Interviewer: The site is a mostly helical face of a bacterial bAvd-like domain-containing protein, where aliphatic and aromatic side chains lie among acids and bases. How does a nanobody cover the greasy parts while satisfying the charges? Here are the sequences, numbered sequentially rather than by an antibody scheme.

Target: MAKEVDAITQIYDFVLWFIPKIDKFPRNRRFVLGDRIEVLTLEILELLIEAAYTRRKSTLLRTANLKLEKLRYLVRLAKDLQAINLKAYGHAAKLLDGAGRSIGGWLKYSENEKPQASV

Starting nanobody: QVQLQESGGGLVQAGGSLRLSCAASRSIDNVASLNWYRQPPGMQRELVATILRNDMPFYADSVKGRFTISRDRARNTVYLQMNSLKPEDTGVYYCNARAIDEDDDELVEYWGQGTQVTVSS

Designer: Every structure and outcome here is computed, not measured. Initially, the binder's CDR2 lies along target V5, I8, T9, Y12 and L16. CDR1 touches target D13, and CDR3 reaches across D13, W17, K21, K87, H91 and L95.

Interviewer: Any binding penalty from Y59→F/R98→M?

Designer: Yes, a large predicted penalty, with no reliable pose. Binder Y59 only grazes target V5, while R98 rests against target D13. Methionine removes a positive charge beside that acid, a plausible cause, though the mutations aren't separated.

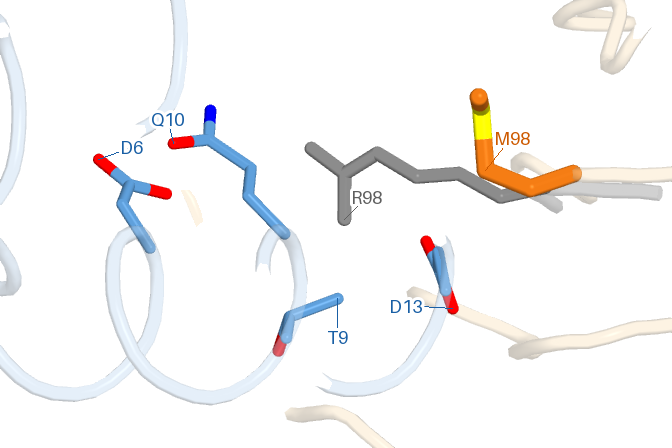
R98→M near target D6, T9, Q10 and D13, with the old side chain gray, the new one orange and target residues blue. In every panel, a dashed line is a polar contact in that particular model; some don't hold up in repeat predictions, and the text doesn't count them.

Interviewer: Would you keep the T50→D/E106→I/L107→Y variant or drop it?

Designer: Drop it; predicted binding suffers badly, and the placement becomes uncertain. Binder T50 touches target V5 and hydrogen-bonds to T9, so aspartate may bury a charge there. In CDR3, E106 and L107 both engage target H91. Any of the three mutations could be responsible.

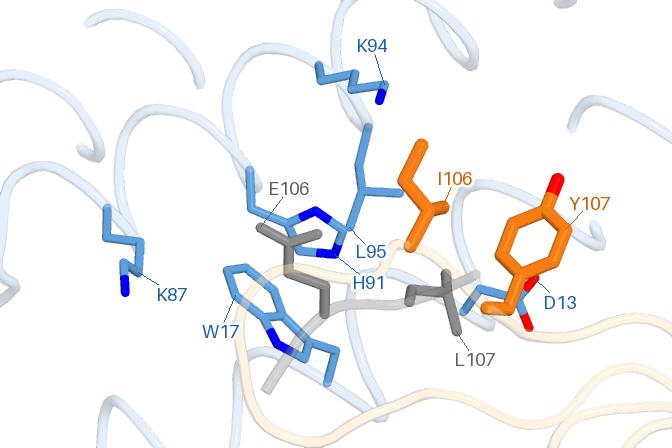
L107→Y and E106→I near target D13, W17, H91 and L95.

Interviewer: What would you expect from A32→V/R98→Y?

Designer: Expect much weaker binding, with no trustworthy pose. Both original residues contact target D13. The pair adds bulk and removes a positive charge, and either might disturb the fit around that acid.

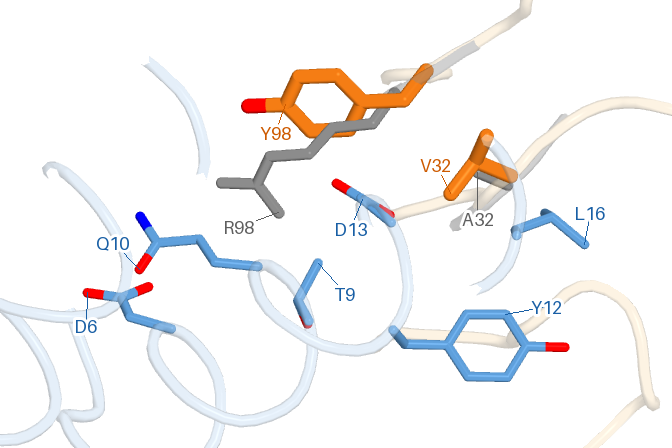
A32→V and R98→Y near target T9, Y12, D13 and L16.

Interviewer: Statement: L52→Y/I100→M would impair recognition. True?

Designer: True, severely, in the prediction; no dependable complex emerges. Binder L52 lies against target Y12, and I100 against target W17. Tyrosine may crowd the first ring, or flexible methionine may cover the second poorly.

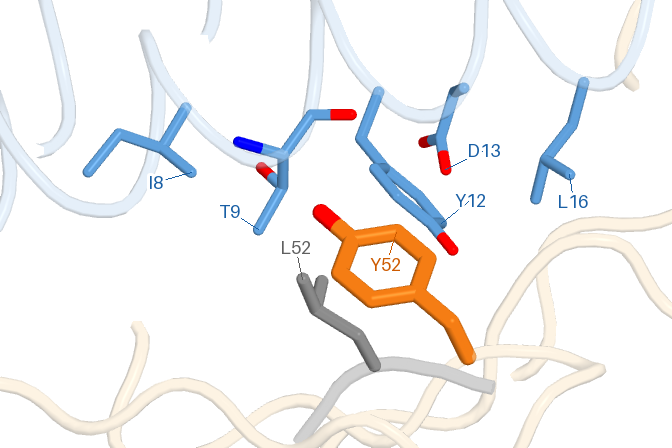
L52→Y near target I8, T9, Y12, D13 and L16.

Interviewer: Stronger or weaker for S33→G/L52→I/N54→D?

Designer: Much weaker, as modelled, with the docking unresolved. Glycine removes the hydroxyl of binder S33, a residue that hydrogen-bonds to target D13. Isoleucine reshapes the contact with target Y12, and aspartate adds charge where N54 skims that ring. I can't apportion the blame.

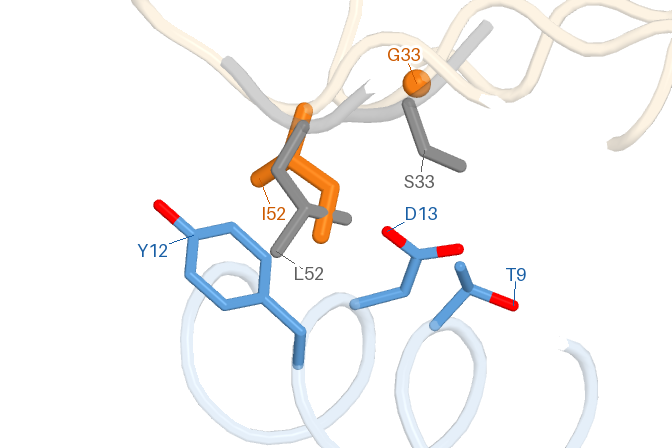
L52→I and S33→G near target T9, Y12 and D13.

Interviewer: Should L52→V/R53→L bind worse than the incumbent?

Designer: Yes, far worse by prediction, and it finds no convincing orientation. Valine shortens the side chain facing target Y12, while leucine replaces the charged residue lying on target L16. Every replacement of binder L52 fares badly, but always alongside other mutations.

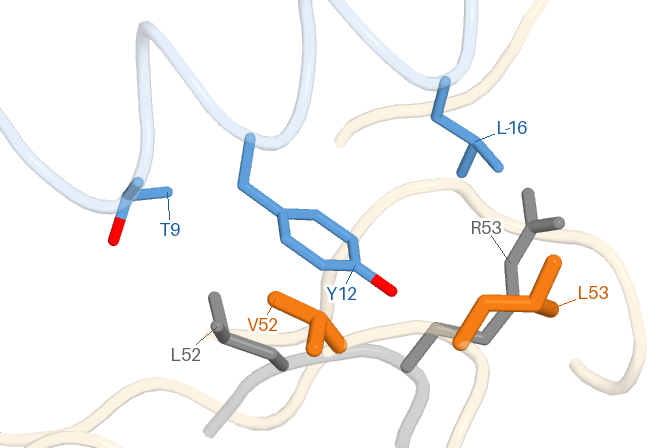
R53→L and L52→V near target T9, Y12 and L16.

Interviewer: Any penalty from R53→K/Y59→T/E102→D?

Designer: None; it's a predicted bonus, and this variant becomes the incumbent. Binder K53 keeps the contact with target L16, offering a hydrocarbon stem and charged tip as arginine does. T59 still just brushes target V5, and position 102 has no stable contact either way. Binder L52 gains packing against target T9, but these small shifts don't clearly explain the improvement.

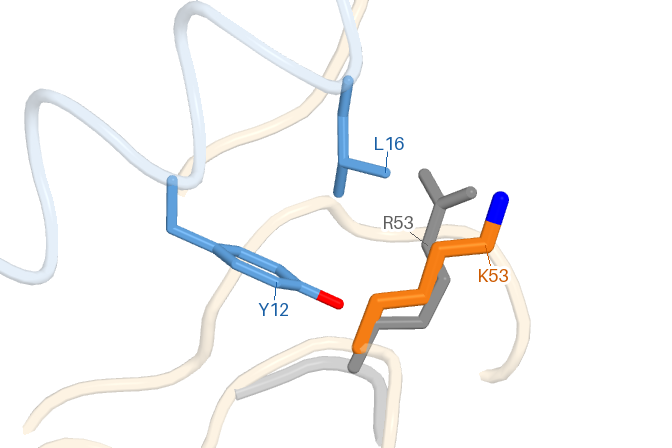
R53→K near target Y12 and L16.

Interviewer: Keep or drop D104→R/L107→F?

Designer: Keep it; modelled binding improves, and both mutations carry forward. Binder R104 preserves the backbone hydrogen bond to target K87. F107 retains leucine's contacts with target D13, H91 and L95 and adds W17, which binder D105 also engages more closely. Meanwhile, binder A32 and S33 release target D13, and T50 loses its hydrogen bond to T9. A better-seated CDR3 may outweigh those losses, though neither mutation earns sole credit.

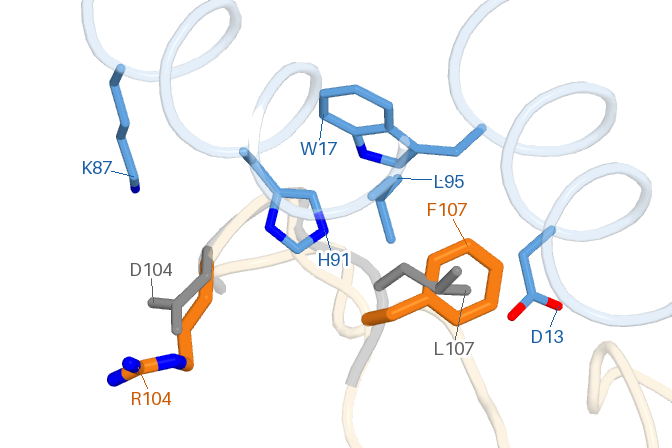
L107→F and D104→R near target D13, W17, K87, H91 and L95.

Interviewer: What would you expect from N54→W?

Designer: Expect weaker binding, likely. In the incumbent, binder N54 makes a backbone hydrogen bond with target Y12. Tryptophan loses it and hardly reaches that residue, so its large ring apparently offers nothing in exchange.

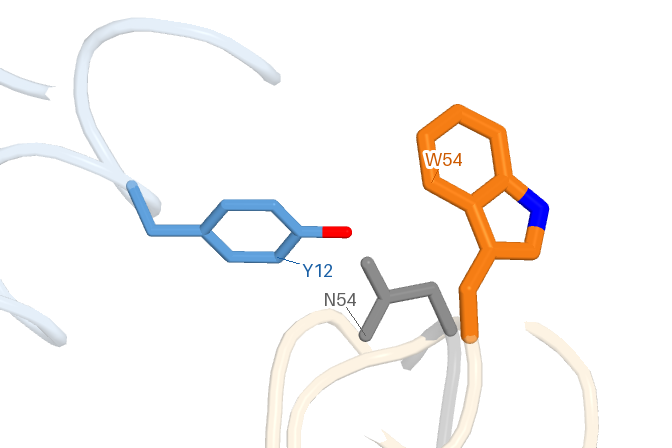
N54→W beside target Y12.

Interviewer: Statement: D105→G would impair recognition. True?

Designer: True; predicted recognition falls sharply, leaving no credible pose. Binder D105 forms a salt bridge with target K21, and both packs against and hydrogen-bonds to W17. Glycine deletes the side chain and may loosen the loop. As a lone mutation, it marks this aspartate as important.

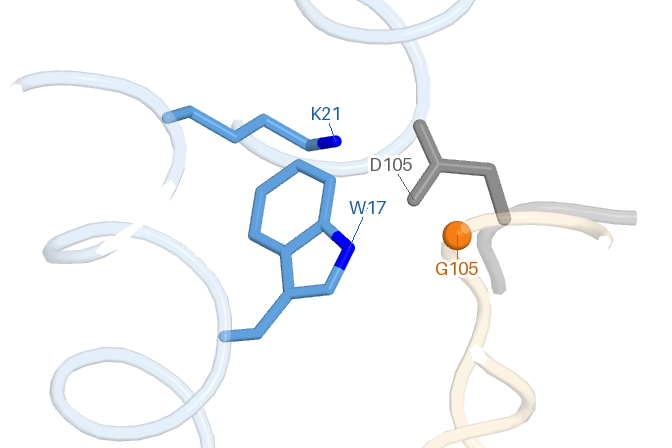
D105→G near target W17 and K21.

Interviewer: Stronger or weaker for N35→I/D105→G/F107→I?

Designer: Far weaker, computationally, although a pose survives. Binder I35 packs against target T9, which asparagine scarcely meets. I107 keeps phenylalanine's partners, and S33 regains its hydrogen bond to target D13. But G105 retains only the backbone hydrogen bond to target W17, and the K21 salt bridge is gone. The gains seemingly can't compensate.

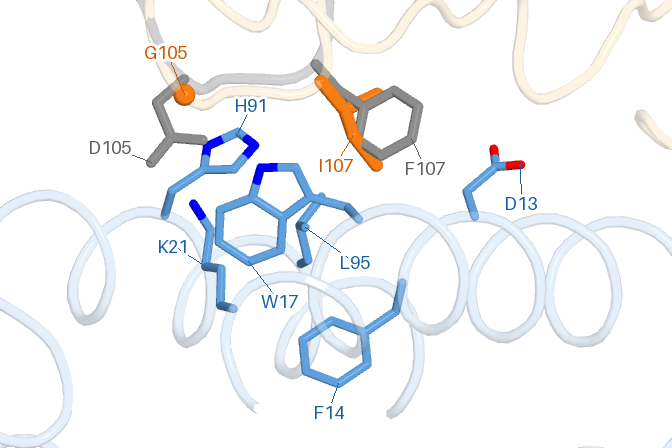
F107→I and D105→G near target D13, W17, K21, H91 and L95.

Interviewer: Should R98→F bind worse than the incumbent?

Designer: Yes, far worse in the model, with no secure placement. Binder R98 now forms a salt bridge with target D13, which phenylalanine cannot. This isolates the position and, with the methionine and tyrosine variants, suggests that the positive charge matters.

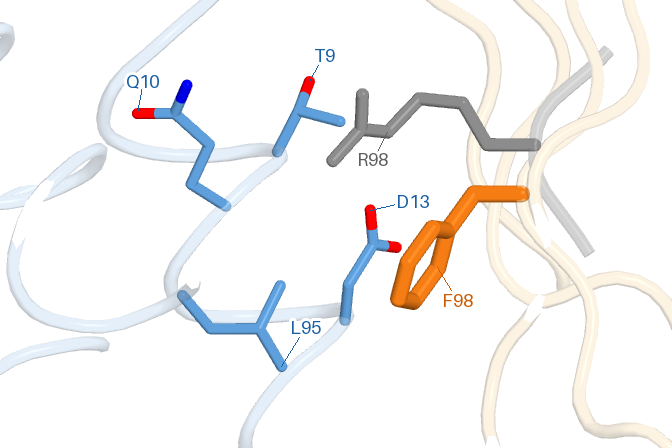
R98→F near target T9, Q10, D13 and L95.

Interviewer: Any penalty from N35→S/I100→M?

Designer: Yes, a heavy computed penalty, and the pose is uncertain. Binder N35 has only a glancing contact with target T9, whereas I100 packs against W17. Both variants containing M100 fare badly, hinting that isoleucine's branched shape suits that ring, but neither changes it alone.

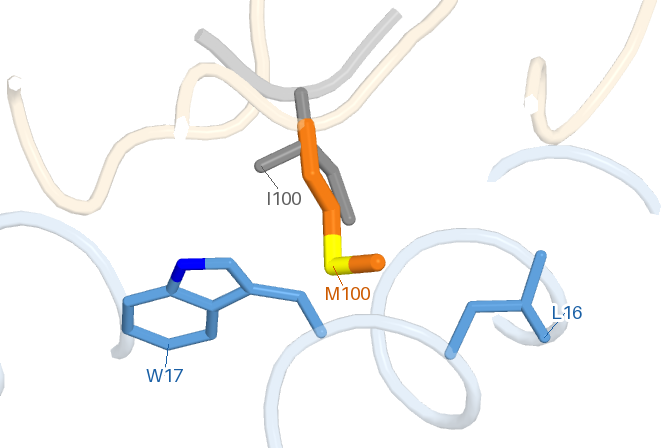
I100→M near target L16 and W17.

Interviewer: Keep or drop D105→L?

Designer: Drop it; predicted binding suffers greatly, with no well-defined complex. Leucine is roughly aspartate's size and could cover target W17, but its side chain can neither hydrogen-bond nor pair with K21. Taken with glycine, that points to the carboxylate.

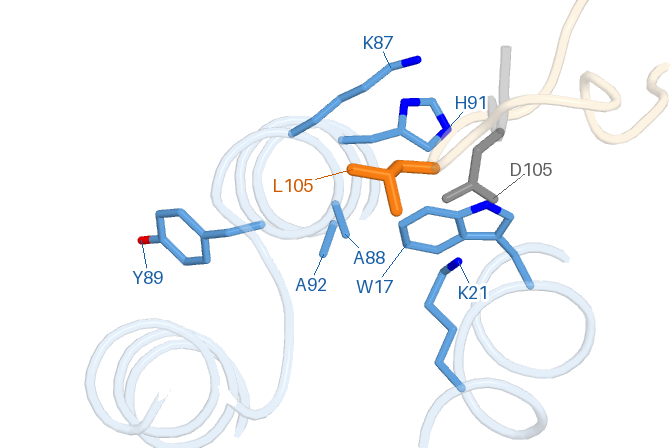
D105→L, laid onto the earlier design's pose, near target W17, K21, K87 and H91.

Interviewer: What would you expect from F107→M?

Designer: Expect stronger binding, probably, making this the new incumbent. Methionine keeps the packing on target D13 and the backbone hydrogen bond to H91, yet gives up W17 and L95. Binder R98 gains contact with target T9. A flexible chain may let its neighbours settle, but the contacts alone don't account for the result.

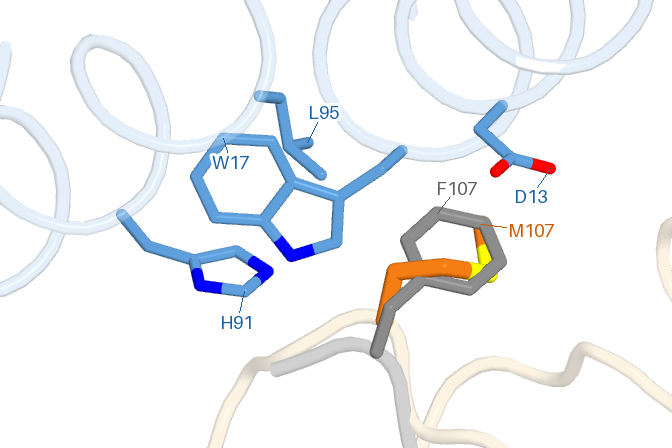
F107→M near target D13, W17, H91 and L95.

Interviewer: Statement: N35→G/T59→E would impair recognition. True?

Designer: True, the prediction is worse, so the incumbent stays. Binder G35 loses the faint contact with target T9. E59 still grazes target V5 but no longer E4. Repulsion from that acid is possible, as is a looser CDR1, but such marginal contacts settle little.

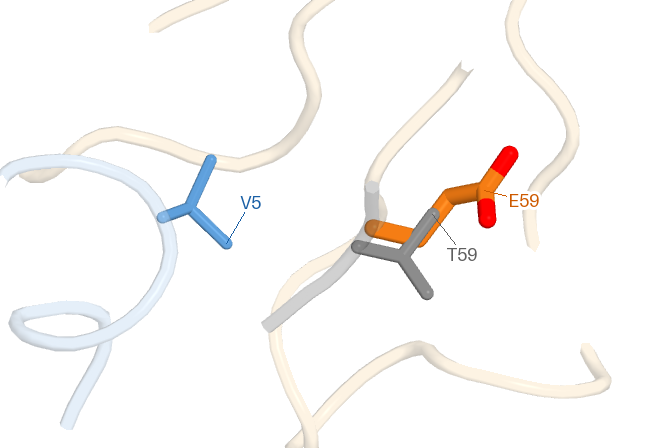
T59→E beside target V5.

Interviewer: Which design comes out best overall?

Designer: The one carrying R53→K/Y59→T/E102→D/D104→R/L107→M. It is predicted to bind far better than the start, with a confidently modelled interface.

Final nanobody: QVQLQESGGGLVQAGGSLRLSCAASRSIDNVASLNWYRQPPGMQRELVATILKNDMPFTADSVKGRFTISRDRARNTVYLQMNSLKPEDTGVYYCNARAIDDDRDEMVEYWGQGTQVTVSS

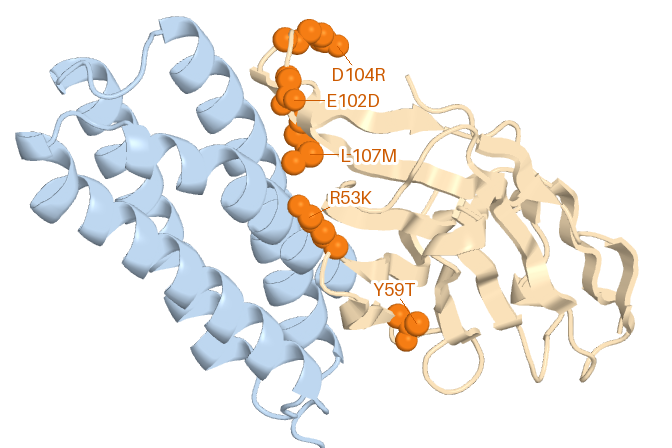
The whole final complex, with the target pale blue, the binder pale orange and side chains that differ from the start as orange spheres.

Interviewer: So what does this target want from a binder?

Designer: The predictions most clearly favor two charge pairs: binder R98 with target D13, and binder D105 with target K21, its carboxylate beside W17. Around them, they favor nonpolar cover, with binder I100 on target W17, L52 on Y12, and L47, T50 and F58 around V5, although none is tested alone. Lysine at binder 53 suits target Y12 and L16, asparagine beats tryptophan at 54, and methionine beats phenylalanine at 107. Backbone hydrogen bonds at binder 104 and 107 hold CDR3 against target K87 and H91. Avoid neutralizing 98 or 105, be wary of reshaping 52 or 100, and don't assume that a bigger side chain or an extra contact means a better fit.